User: The target is ribonuclease VapC from unclassified Candidatus Bathyarchaeota, possibly one domain of it: MGTKPSLLDTTVFIAAAFPREKHHKEGRSIITSVEEGVLGEPVITDYILDEVVTFVRKKVGAAASIEILDAMANSPRLRLVIVESRHFEAGLQIFRTYEGLSFTDAISVAVMRDLGIEVIYSFDSDFDGIPGIVRLTTV

The starting minibinder is: DLIDELIEVLDEYDDEEFALRMLKVLVEFPGVSKEEAEEYAERIEEKYPEYAEEARRVFETAVEEYKDYDEDEDEENREFIIGLFIIIFILALN

The predicted pose of the binder on its target:
Amino acid sequence: MGTKPSLLDTTVFIAAAFPREKHHKEGRSIITSVEEGVLGEPVITDYILDEVVTFVRKKVGAAASIEILDAMANSPRLRLVIVESRHFEAGLQIFRTYEGLSFTDAISVAVMRDLGIEVIYSFDSDFDGIPGIVRLTTV
Amino acid sequence: DLIDELIEVLDEYDDEEFALRMLKVLVEFPGVSKEEAEEYAERIEEKYPEYAEEARRVFETAVEEYKDYDEDEDEENREFIIGLFIIIFILALN
Repeated sequence: MGTKPSLLDTTVFIAAAFPREKHHKEGRSIITSVEEGVLGEPVITDYILDEVVTFVRKKVGAAASIEILDAMANSPRLRLVIVESRHFEAGLQIFRTYEGLSFTDAISVAVMRDLGIEVIYSFDSDFDGIPGIVRLTTV
Repeated sequence: DLIDELIEVLDEYDDEEFALRMLKVLVEFPGVSKEEAEEYAERIEEKYPEYAEEARRVFETAVEEYKDYDEDEDEENREFIIGLFIIIFILALN
């Protein structure tokens, strides 16, 4: 029973990458803590990977998007969870229930519940109203 | 200086394959000039002499393939590149 399990939301990676983001310093601190091993192996989903990589490709180019894809998908400090039918089905119900969540956010909640994860690192306050989920902005 | 900062990151990582891959990132990156990307290429050629021919070839190929969508360069885009390199470096370290 090492560190408490957690999931990292898209907003953490975007904030850490872009110095002008409101939460840049917090996002950078979370990513640094990941590399230092303080968070164990926090989860990202393939939906989260998709959002980050697609955003980087559109914002700054194809080469950068490939680099961030490889970094996120192959990092030994991150646990990549591929969304399966059970997560999708649960996510649909969560999405219908919580109108503030994007579909990716609803899927993240489904994955967290499936894995028994209570902590999400995210700058999206729409997670604050979801039973069983604790949103953190700092480590 | 942007290139000095990027080279400082690469000195800590010291991986010639990573350094070469970042060349293409720089050439495509909004807000990084062709002259800045060439300066980076030259610094890599000096740092990794065994790969100097490859670095020059990667730079020239990327420049020929680069499409400038004529977006104005701005300070925000330049700041993004430093943050992005750091995150890629941090996550790729292990």

How does it sit?

Model: Binder helix 2 lies against target A62, A63, A64 and E67, with binder R21 forming a salt bridge to E67. The following loop touches target V60. Helix 5 lays mostly nonpolar side chains across target A16 to P19, I31, I68 and A71, while its E79 pairs with target R20. All structures and outcomes here are computed, not measured.

User: Is F29A+N77M worth making in the binder?

Model: Probably, as a gain in binding is predicted. The smaller loop residue A29 only grazes target V60, but M77 in helix 5 rests against target K59, which N77 hardly reached. Neither mutation can be credited alone. This variant becomes the reference, the design to beat.

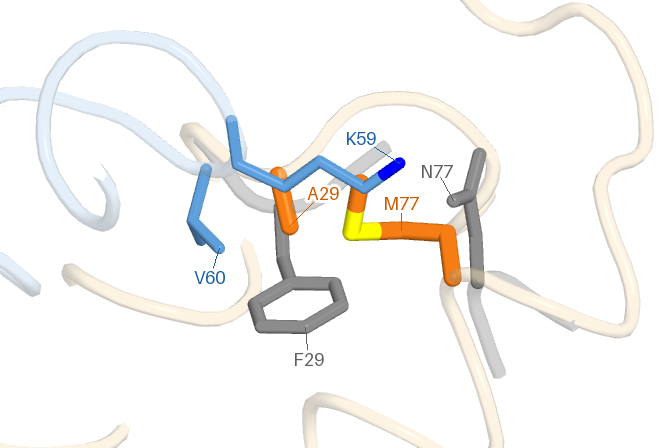
N77M and F29A by target K59 and V60, with old side chains gray, new ones orange and target residues blue. Each close-up shows one of several predicted models, with close polar atoms joined by dashes; the discussion ignores those that don't recur across predictions.

User: Evaluate the effect of E28R+F80L+L91Q on affinity.

Model: Predicted affinity drops sharply, and the binder cannot be placed reliably. In the reference, E28 hydrogen-bonds to the backbone of target A62 and A63, F80 nestles among target A17, F18, F55, K59 and V60, and L91 meets target F13 and A71. Reversing the charge, shrinking the aromatic or adding polarity could each be costly.

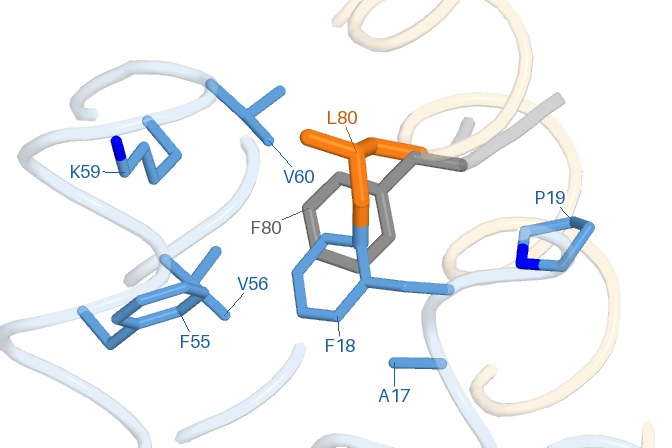
F80L amid target A17, F18, F55, K59 and V60.

User: Suppose R21K+L84Y were present. Would the binder be poorer?

Model: Yes, it is predicted to be, and its placement is uncertain. Lysine may not reproduce R21's salt bridge to target E67, and tyrosine may crowd the spot where L84 meets target V56.

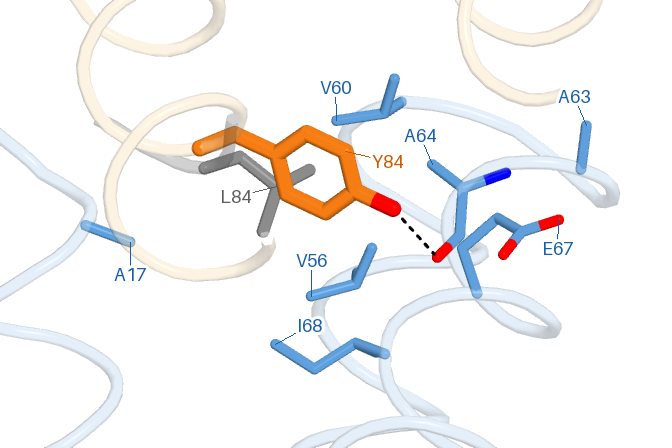
L84Y near target V56, V60 and I68.

User: Rate G83F+I88W: helps, hurts or neutral?

Model: It hurts predicted binding. In helix 5, F83 presses on target A16, A17 and R28, where glycine made little contact, and W88 reaches target F13, I68, A71 and M72. But binder E79 loses its salt bridge, and F80 leaves target F55 and K59. The added bulk may displace the helix.

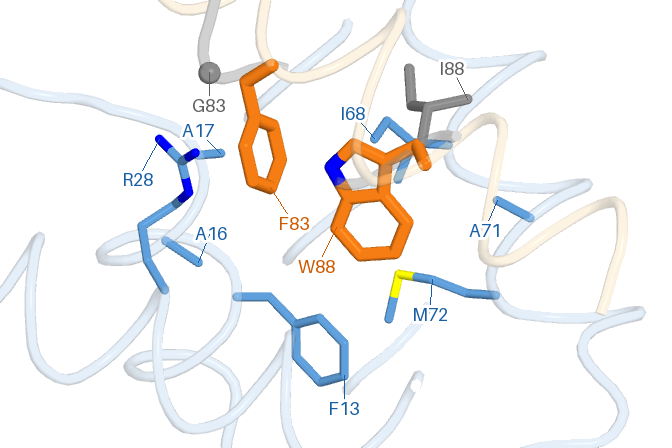
I88W and G83F with target F13, A16, A17, R28, I68, A71 and M72.

User: Would I86Q+L91S bind less well than the reference?

Model: Yes, binding is expected to weaken, with no dependable arrangement emerging. I86 lies against target R28, and L91 against target F13 and A71. Polar replacements plausibly cover those surfaces less well.

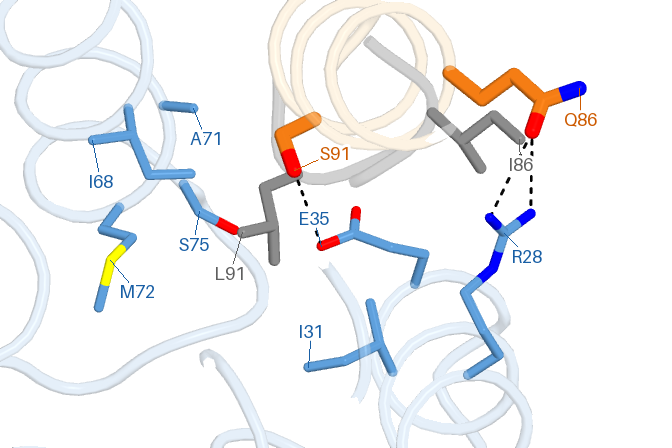
L91S and I86Q near target R28, I68, A71 and M72.

User: Is P30G+F85K worth trying?

Model: Probably not; binding is predicted to fall. Loop residue 30 loses target V60. K85, at a previously noncontacting position, pairs with target E67, while binder R21 and M22 lose it. New contacts from binder E5 suggest that the binder shifts.

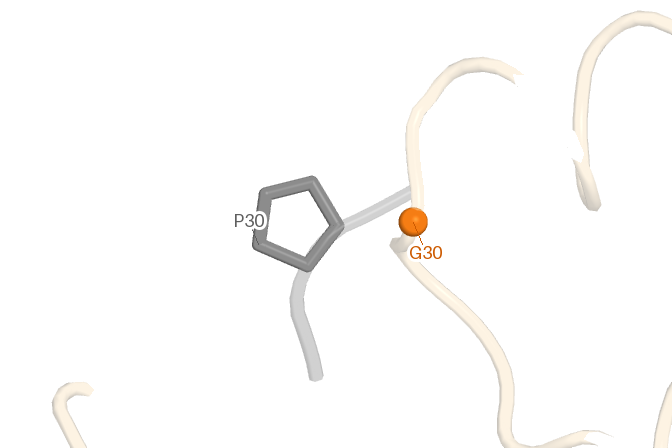
P30G, with the old binder overlaid on the new pose and no target residue near enough to draw.

User: What does V9L+M77N do to affinity?

Model: Predicted affinity increases, making this the reference. The restored N77 now hydrogen-bonds to target K59 and touches target V60, as it did not initially. Position 9, in helix 1, has no lasting target contact either way, so any contribution is presumably indirect.

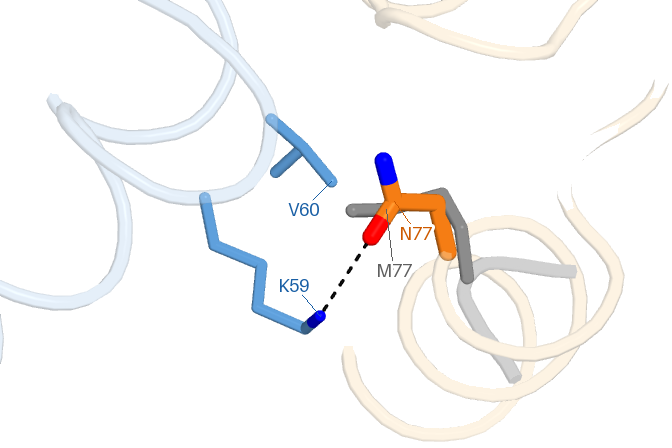
M77N beside target K59 and V60.

User: With L93S, would the binder be poorer?

Model: No, it is predicted to be about as good. In the tail, serine brushes target E35, P76 and R77, where leucine held no contact, while binder N94 loses target E35. The reference stays.

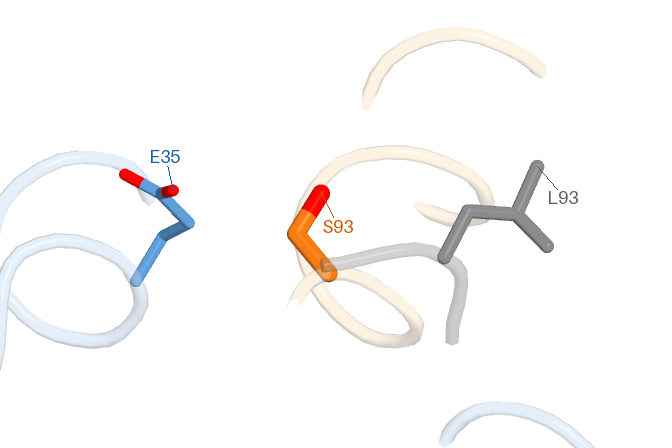
L93S near target E35.

User: How do you rate R21M+E28Y+L84F?

Model: It hurts predicted binding badly, leaving no trustworthy pose. The mutations remove the charge pairing with target E67, replace the carboxylate that binds target backbone, and enlarge the leucine against target V56 and I68. Their shares cannot be separated.

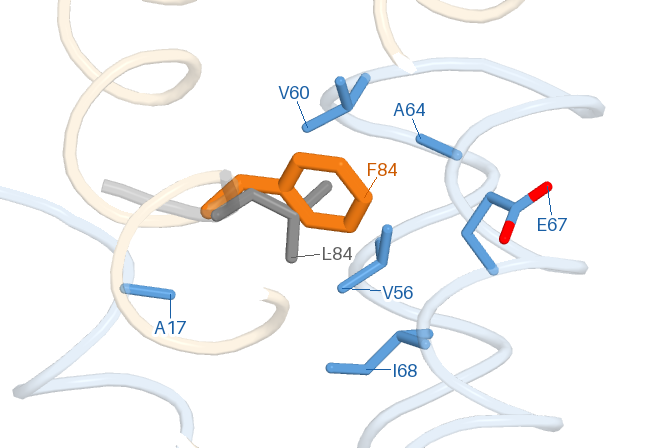
L84F among target V56, V60, A64 and I68.

User: Would F59Y+E75P+L93S bind less well?

Model: No, it is predicted to bind better and becomes the reference. S93 gains a backbone hydrogen bond with target R77, and binder N77 adds one to target K59's backbone. Position 59 stays off the interface, and P75 gives up a faint touch on target R20. Since L93S alone was neutral, the other mutations seem to matter, perhaps through the binder's shape.

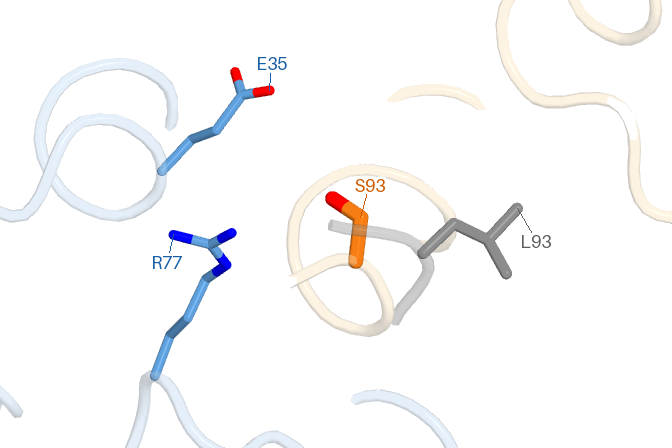
L93S with target E35 and R77.

User: Is K24Y+L84K+I90E worthwhile?

Model: Probably not; a large loss of binding is predicted, and the docking is unresolved. K24 lies on target A63, L84 on target V56 and I68, and I90 on target I31 and E35. Burying lysine and putting glutamate beside an acid are both plausible penalties.

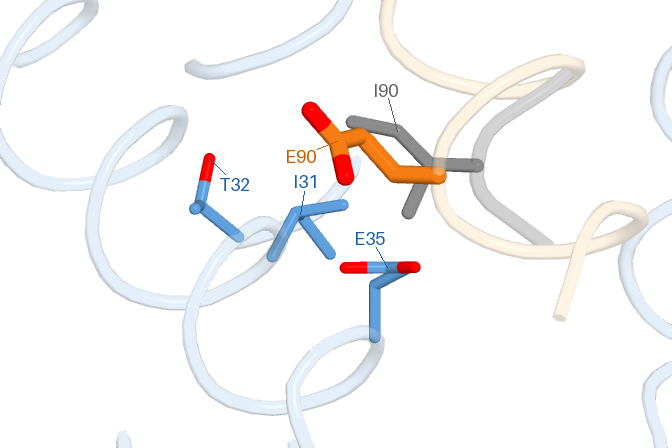
I90E by target I31, T32 and E35.

User: Evaluate A29S+N77D.

Model: Predicted affinity decreases greatly. S29, like alanine, only skims target V60. D77 forms a salt bridge with target K59 but loses asparagine's hydrogen bonds and packing there, and binder S93 lets go of target R77. Aspartate cannot donate a hydrogen bond to backbone, which may contribute, though serine is not cleared.

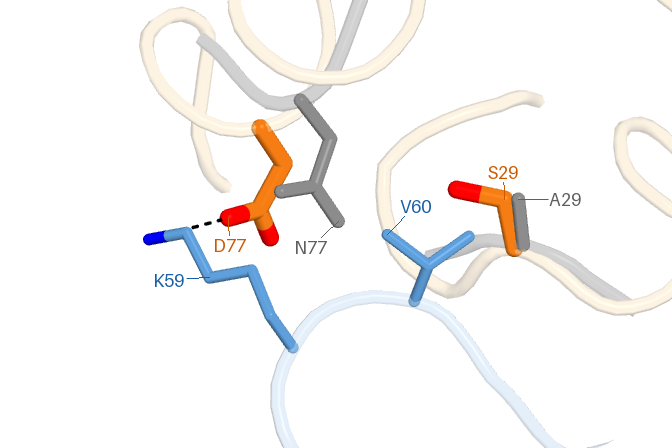
N77D and A29S near target K59 and V60.

User: Suppose V25Y were present. A poorer binder?

Model: Yes, a much poorer one is predicted. Valine fits against target A63 and A64, whereas tyrosine meets A63 and E67. Binder K24 loses its contact and E28 its hydrogen bonds to target backbone, suggesting that the ring pushes helix 2 away.

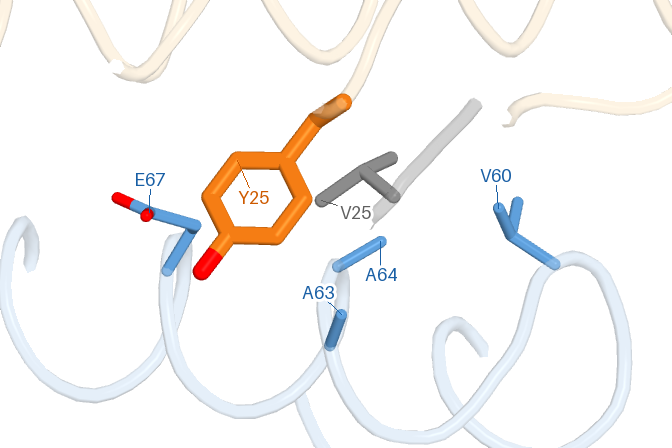
V25Y against target V60, A63, A64 and E67.

User: Does D15H help, hurt or neither?

Model: It helps predicted binding and becomes the reference. Neither residue at this loop position keeps contact with the target. Binder A29 settles onto target V60 and S93 adds a hydrogen bond to target R77, but the contacts don't reveal why.

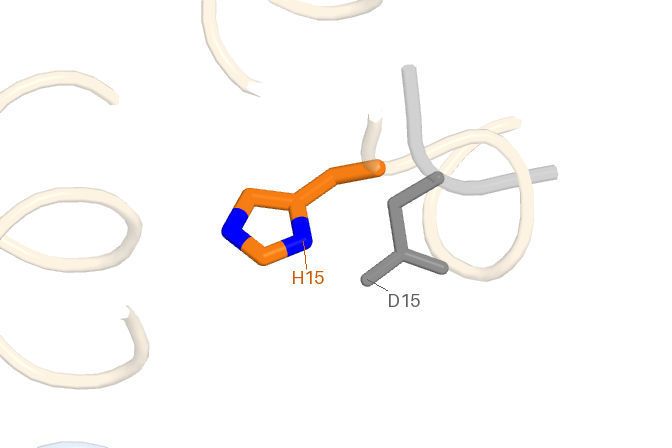
D15H, with no target residue close enough to show.

User: Would F18I+K24R+I86R bind less well?

Model: No, about as well is the prediction, so the reference stays. Position 18 still just grazes target E67, and R24 keeps lysine's contact with target A63. R86 brings positive charge near target R28, and binder A29 and N77 lose target V60, without a clear net cost.

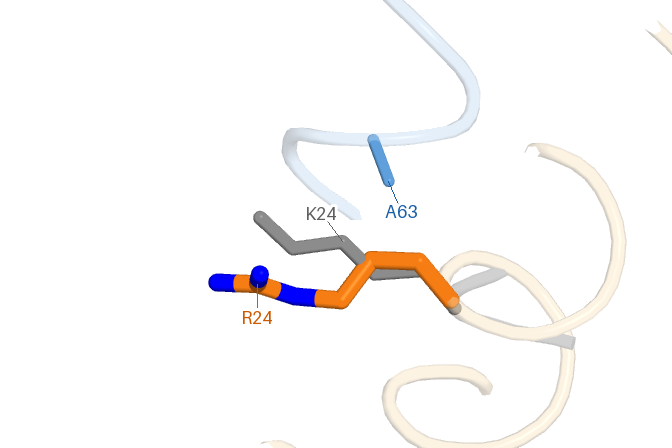
K24R beside target A63.

User: Is A55V+I86R worth it?

Model: Not for binding; no change is expected, and it is not kept. Position 55, in helix 4, remains away from the target. R86 lies along target R28 as isoleucine did, perhaps offsetting the repulsion.

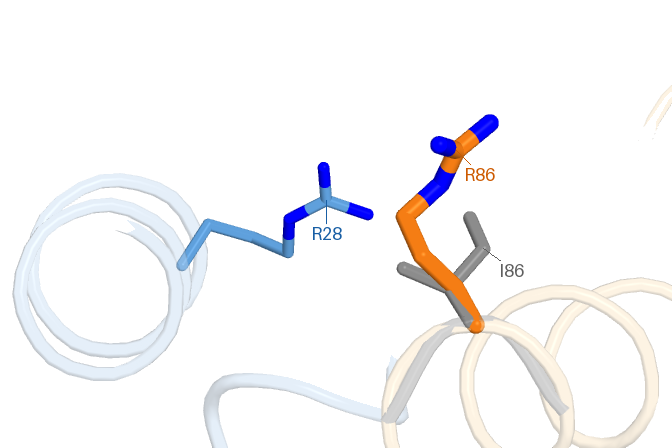
I86R next to target R28.

User: Which design is best overall, and what does this target want?

Model: The best carries V9L+D15H+F29A+F59Y+E75P+L93S: DLIDELIELLDEYDHEEFALRMLKVLVEAPGVSKEEAEEYAERIEEKYPEYAEEARRVYETAVEEYKDYDEDEDPENREFIIGLFIIIFILASN

It is predicted to bind far better than the start, with a confidently modelled interface.

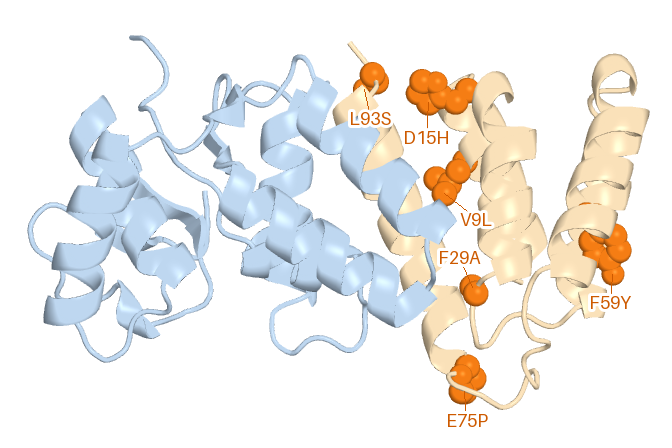
The final complex, target pale blue and binder pale orange, with side chains changed from the start as orange spheres.

The predictions favor a nonpolar face on binder helix 5: aromatic F80 against target F18, F55 and V56, with aliphatic L84, I87, I88, I90 and L91 covering target F13, A16, I31, I68 and A71. On helix 2, they favor compact V25 and E28's hydrogen bonds to target backbone. Around these, binder R21 pairs with target E67, E79 with target R20, and neutral N77 and S93 hydrogen-bond to target K59 and R77 respectively. Binder positions 24 and 86 appear to tolerate arginine.

The clearest thing to avoid is a bulky ring at binder position 25. The predictions also disfavor enlarging 83, 84 or 88, making 84, 90 or 91 polar, and replacing R21, E28 or P30, though that evidence comes from combined mutations. A new salt bridge is no guarantee of better predicted binding when existing contacts are lost.